Substitutions in a nanobody against 6-carboxy-5,6,7,8-tetrahydropterin synthase

The target is 6-carboxy-5,6,7,8-tetrahydropterin synthase from Escherichia coli O157:H7: MMSTTLFKDFTFEAAHRLPHVPEGHKCGRLHGHSFMVRLEITGEVDPHTGWIIDFAELKAAFKPTYERLDHHYLNDIPGLENPTSEVLAKWIWDQVKPVVPLLSAVMVKETCTAGCIYRGE

The starting nanobody, numbered sequentially along its chain, is: DVQLVESGGGLVQPGGSLRLSCAASGFKFRPILMSWFRQAPGKEREFIGAILLIWDSTYYADSEKGRFTISRDNSKNTLYLQMNSLRPEDTAVYYCAADTPRDEGSDDLKEYWGQGTLVTVSS

The two are predicted to dock like this:
């Protein structure tokens, strides 16, 4: 049947390091930056309201996970000891999917032009 | 007037069980997310879990999976935390929190907190 995808973007600030990159690589040192996370929800549009879910619901659903990431050192979070964009996207999916059954993708970007999309496979 | 009132705390022996309640009232807008937190003496407040009311879906902190269960009754005005297999390190003040839209149609959320209920796990 027809499906529609809704998204909402979040930005958090965190420090991390990538412990397994080649020696001398700048990402192997502790550094901080902004991360963009996109949550995608796919489902049927409610014929009465005209939407799938209120954006306030999406924001509320992400709040516990957001607060674990924002202004933290990611490497100290269980499961994020090697916090590449790919690892982070899957980790966020694992936290959010139980709360948001219609979650269809998590995107993580560390730059404006590149990122990782995880779709729960 | 918005109120969140926790109850059900008390003294329990290690290995025991306890059910906490959080009675919610006075909200202008229906809560979207309701959560349990705890704070042990000398420690930072710790997230336990939350329920998203639109789907009654739950999210738990990794450390608490399997021992604690969040639920609510059919009236949807009371949140519960069922705690099993309690240990001395579970001793803390337990808090209920709720998030509601600040204004109609807004994704800006206002957070409300209860006063807490003390749970002591000790022989």
């Amino acid at each position: 049947m027809m499906s529609t995808t809704l998204f909402k973007d979040f930005t958090f600030e965190a420090a991390h390091r990538l412990p397994h990159v080649p020696e001398g690589h700048k990402c192997g040192r502790l550094h901080g930056h902004s991360f963009m996370v996109r949550l995608e929800i796919t489902g049927e549009v409610d014929p009465h309201t005209g939407w799938i879910i209120d954006f306030a619901e999406l924001k509320a659903a992400f709040k516990p996970t957001y607060e674990r990431l924002d202004h933290h050192y990611l490497n100290d979070i269980p499961g994020l000891e090697n916090p590449t964009s790919e690892v982070l996207a899957k980790w966020i999916w694992d936290q959010v999917k139980p709360v948001v059954p219609l979650l269809s993708a998590v995107m993580v970007k560390e730059t404006c032009t590149a990122g990782c999309i995880y779709r729960g496979e | 007037d918005v109120q969140l009132v926790e109850s059900g705390g008390g003294l329990v022996q290690p290995g025991g069980s306890l059910r906490l309640s959080c009675a919610a009232s006075g909200f202008k807008f229906r809560p979207i997310l309701m959560s349990w937190f705890r704070q042990a003496p000398g420690k930072e407040r710790e997230f336990i879990g939350a329920i998203l009311l639109i789907w009654d879906s739950t999210y738990y902190a990794d450390s608490e999976k399997g021992r604690f269960t969040i639920s609510r009754d059919n009236s949807k005005n009371t949140l519960y935390l069922q705690m099993n297999s309690l240990r001395p390190e579970d001793t803390a003040v337990y808090y209920c929190a709720a998030d509601t839209p600040r204004d109609e149609g807004s994704d800006d959320l206002k957070e409300y907190w209860g006063q807490g209920t003390l749970v002591t796990v000790s022989s």

All structures and effects on binding are computed, and none has been tested by experiment.

The first variant, L33R in CDR1 with Y59I in CDR2, shows greatly reduced predicted binding relative to the starting design. Originally, Leu33 rests on the target's helical Ala60 and Pro64, while Tyr59 lies against target Pro64, Gln95 and Val99 and hydrogen-bonds to Arg68 and Gln95. The variant has no reliable placement on the target. A charge on a nonpolar patch and the loss of the tyrosine could each be responsible.

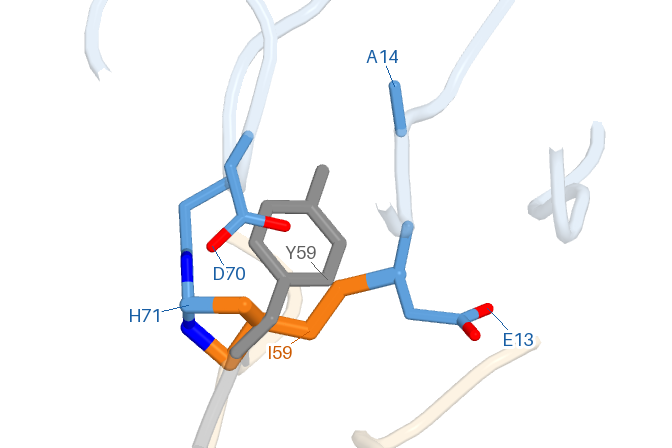
Y59I near target Glu13, Ala14, Asp70 and His71, with the old binder overlaid on the new pose, the old side chain gray, the new one orange and target residues blue. The close-ups each come from a single predicted structure, whose polar contacts are dashed; the discussion ignores those that don't recur across predictions.

S57T, in CDR2, is predicted to make the nanobody bind better, and it is carried forward. Threonine keeps the serine's contact with target Val99 and the hydrogen bond to its backbone, and also reaches target Pro101. The extra methyl group probably adds packing against this nonpolar loop.

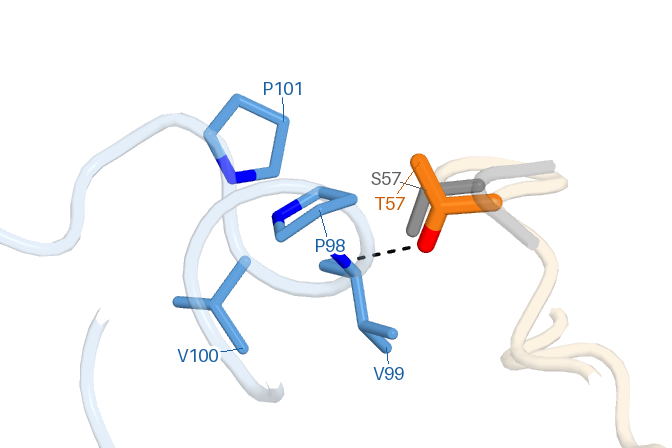
S57T beside target Pro98, Val99, Val100 and Pro101.

For L52V, also in CDR2, the prediction is much poorer binding than the S57T design. Leu52 spans target Ala60, Ala61 and Val99, and with valine no dependable bound arrangement emerges. Shorter reach may matter in this background, but there are no trustworthy new contacts to confirm that.

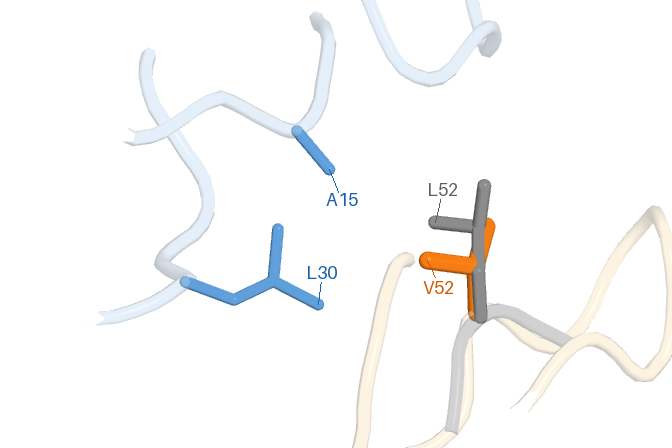
L52V near target Ala15 and Leu30, with the old binder overlaid on the new pose.

D107Q, in CDR3, is a predicted step back from the best design so far. Asp107 forms a salt bridge with Lys8 on a target strand, touches target Phe55 and Ala56, and hydrogen-bonds through its backbone to target Lys59. Glutamine retains only Phe55 and a hydrogen bond to Lys8, while binder Leu33 picks up target Lys63. A neutral amide is probably a poorer partner for Lys8 than a carboxylate.

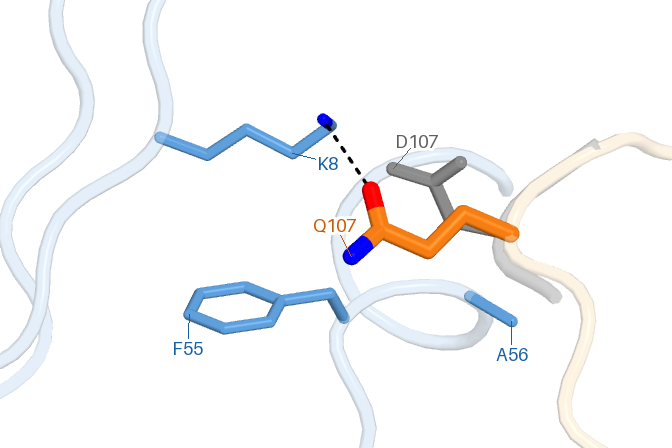
D107Q with target Lys8, Phe55 and Ala56.

The D107W variant shows reduced binding in the model. Tryptophan meets only target Phe55, and binder Leu52 loses touch with target Ala60. Both replacements at 107 give up the salt bridge, which suggests that charge is worth more here than aromatic surface.

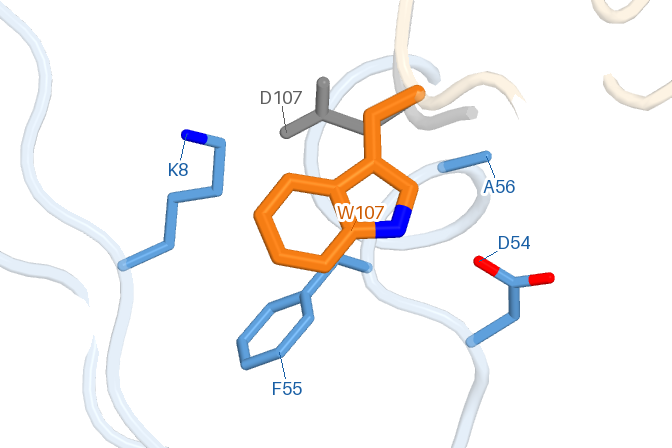
D107W with target Lys8, Asp54, Phe55 and Ala56.

I32Y, in CDR1, is expected to make the nanobody bind better, and it joins S57T in the best design so far. Isoleucine touches target Ala56, Glu57 and Ala60; tyrosine covers target Asp54, Ala56 and Glu57 and hydrogen-bonds to Asp54. A ring tipped with a hydroxyl seems well suited to the acidic start of this helix. The gain comes even though binder Asp107 loses its contacts with target Ala56 and Lys59.

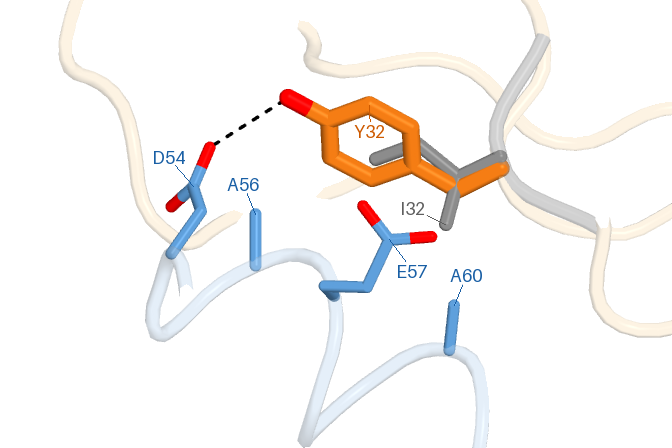
I32Y with target Asp54, Ala56, Glu57 and Ala60.

For Y32L together with W55F in CDR2, the computed result is poorer binding. Trp55 had been lodged among the target's nonpolar Ile53, Val100, Pro101 and Leu102. Now the nanobody docks differently, with Leu32 on target Glu13, Ala14 and His71, and Phe55 on target His71 and His72. Both positions lose their former partners, and neither substitution can be blamed alone.

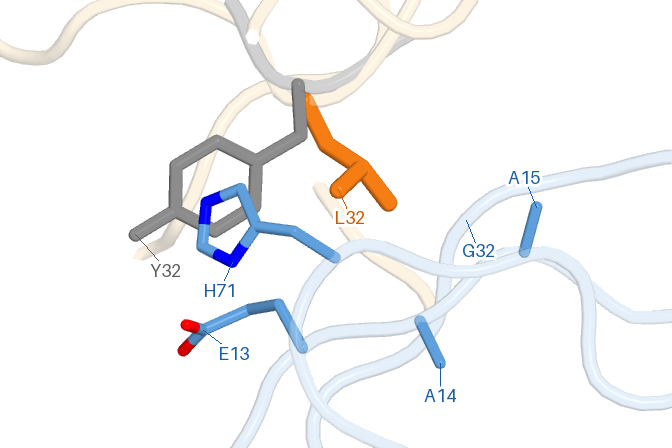
Y32L near target Glu13, Ala14 and His71, with the old binder overlaid on the new pose.

Pairing P31I in CDR1 with W55F gives a predicted regression from the best design so far. Neither residue at 31 makes lasting contact with the target. The binder's Phe55 keeps target Val100 and Pro101 but gives up Ile53 and Leu102. Packing is also lost between binder Tyr32 and target Asp54, and between binder Leu52 and target Val99, although Asp107 regains target Ala56. Thinner packing could explain the result, whether it stems from the smaller ring or from a loop altered by losing its proline.

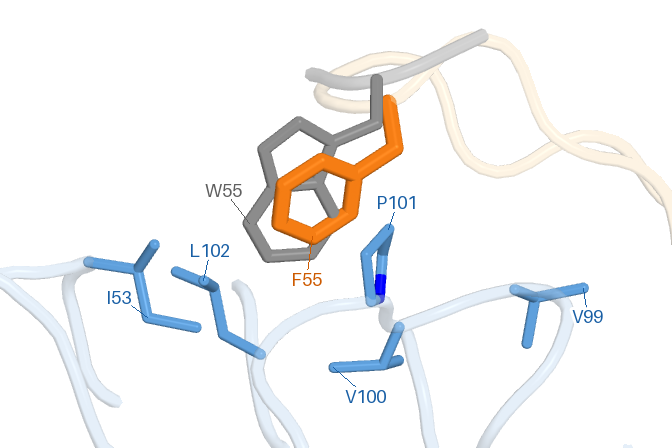
W55F with target Ile53, Val100, Pro101 and Leu102.

The variant carrying W55D and Y59S shows sharply reduced predicted binding. It removes Trp55 from its nonpolar patch and Tyr59 from target Pro64, Val99 and Arg68, and no convincing complex results. A carboxylate would likely be costly to bury and serine offers little surface, but their effects cannot be separated.

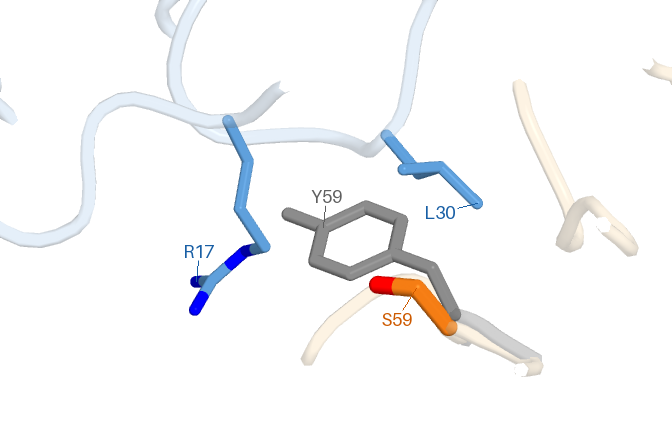
Y59S near target Arg17 and Leu30, with the old binder overlaid on the new pose.

A50F, in CDR2, makes the modeled binding slightly worse. Alanine only grazes target Pro64, whereas phenylalanine lies against both Pro64 and Val99, and the binder's own Pro101 gains contact with target Ala56. However, binder Phe47, Leu52 and Trp55 lose target Pro64, Ala60 and Leu102, respectively. The ring appears to win its place by crowding its neighbors.

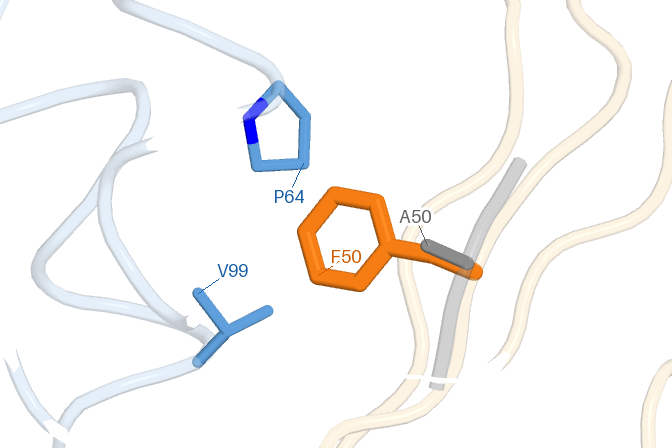
A50F with target Pro64 and Val99.

For L52V, now made in the design carrying S57T and I32Y, the prediction is slightly improved binding, and the substitution is kept. Valine touches only target Ala61, giving up Ala60 and Val99, so its own contacts do not explain the gain. Binder Glu111 no longer sits close to target Glu67, which may ease some repulsion. The same substitution fared far worse before Tyr32 was present, so its effect apparently depends on the background.

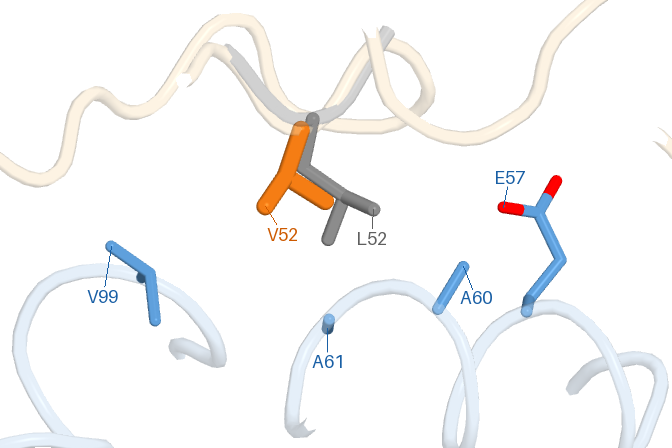
L52V with target Glu57, Ala60, Ala61 and Val99.

R30K, in CDR1, brings essentially no predicted change from the best design so far, and arginine stays. Arg30 forms a salt bridge with target Glu57, which lysine hardly reaches, while the backbone of binder Asp107 recovers its hydrogen bond to target Lys59. Either these changes offset each other or the salt bridge contributes little.

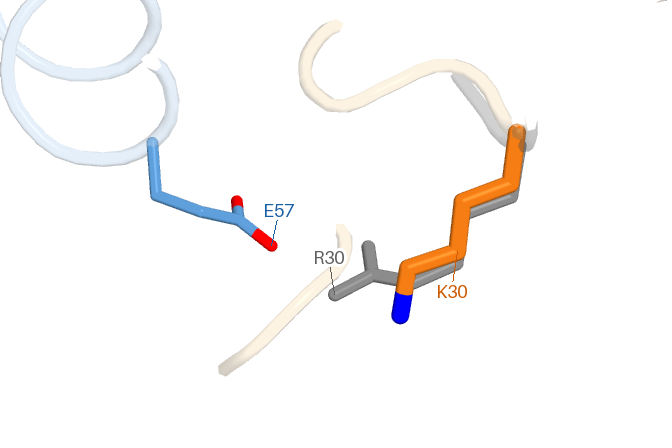
R30K with target Glu57.

The Y32N variant shows reduced binding in the prediction. Asparagine hydrogen-bonds to target Glu57 and touches Ala60, but abandons Asp54 and Ala56. Binder Trp55 also loses target Leu102, and binder Asp108 loses its salt bridge to target Lys59, although the Asp107 backbone bonds to that lysine again. A hydrogen bond alone seems not to replace the tyrosine's reach and broad face.

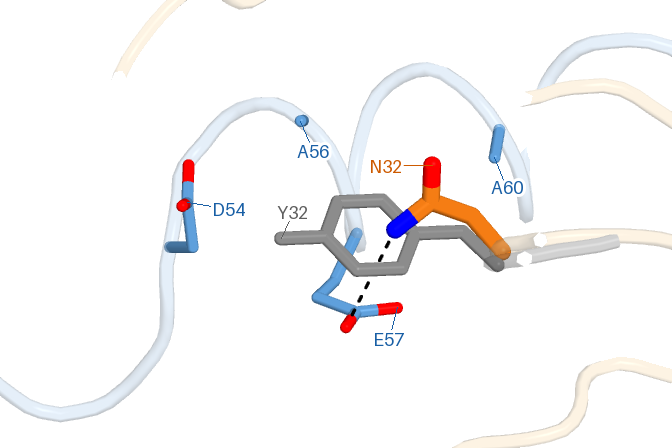
Y32N with target Asp54, Ala56, Glu57 and Ala60.

W55M is predicted to make the nanobody bind far worse. Methionine keeps target Ile53 and Val100 and, along with binder Tyr59, picks up target Ala61, but it leaves target Pro101 and Leu102 uncontacted. Hydrophobicity alone is apparently insufficient, and a flat, rigid ring probably covers this loop better than a flexible chain.

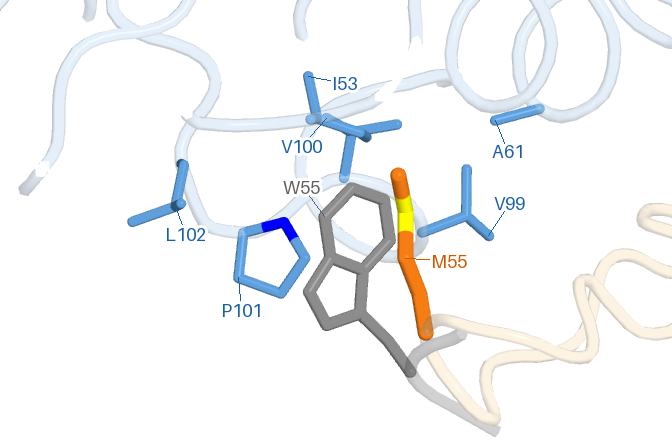
W55M with target Ile53, Ala61, Val100, Pro101 and Leu102.

I54R with W55F, both in CDR2, is a predicted improvement on the best design so far, and both are kept. Ile54 merely leans on target Glu57; arginine forms a salt bridge with it, lies along target Ile53 and hydrogen-bonds to the backbone of target Ile52. Here the binder's Phe55 preserves all of the tryptophan's partners. Binder Val52 also reaches target Val99, and Tyr59 gains a hydrogen bond to target Thr65. Arginine's fit to the acidic surface is an appealing explanation, but neither substitution is tested alone, so the credit belongs to the pair.

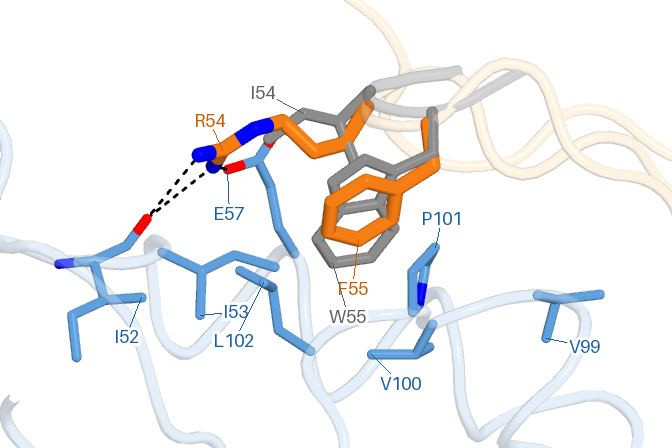
I54R and W55F with target Ile52, Ile53, Glu57, Val100, Pro101 and Leu102.

The best design overall carries I32Y, L52V, I54R, W55F and S57T, and is predicted to bind far better than the start, with a confidently modeled interface: DVQLVESGGGLVQPGGSLRLSCAASGFKFRPYLMSWFRQAPGKEREFIGAIVLRFDTTYYADSEKGRFTISRDNSKNTLYLQMNSLRPEDTAVYYCAADTPRDEGSDDLKEYWGQGTLVTVSS

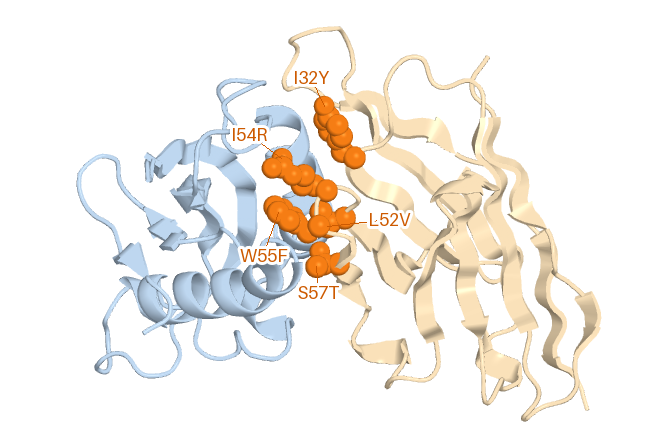
The final complex, with the target pale blue, the binder pale orange and side chains that differ from the start as orange spheres.

The predictions favor a binder that covers the target's nonpolar patches and matches the charges around them. Against the target's Val99 to Leu102 stretch, they favor an aromatic ring at binder position 55 and threonine at 57. Near target Asp54 and Glu57, they favor tyrosine at 32 and, at least alongside phenylalanine at 55, arginine at 54. Binder Leu33, Phe47 and Tyr59 surround target Pro64, though none is varied alone. In CDR3, aspartate at 107 is preferred opposite target Lys8, while the unvaried Asp99, Asp108 and Glu111 pair with target Lys59 or Lys63.

The predictions argue against removing the charge at binder position 107, shrinking 32, giving up the ring at 55 and, more mildly, adding bulk at 50. They strongly disfavor replacing Tyr59 while putting a charge at 33 or 55. Valine at 52 is favored only slightly, and only with Tyr32 already in place.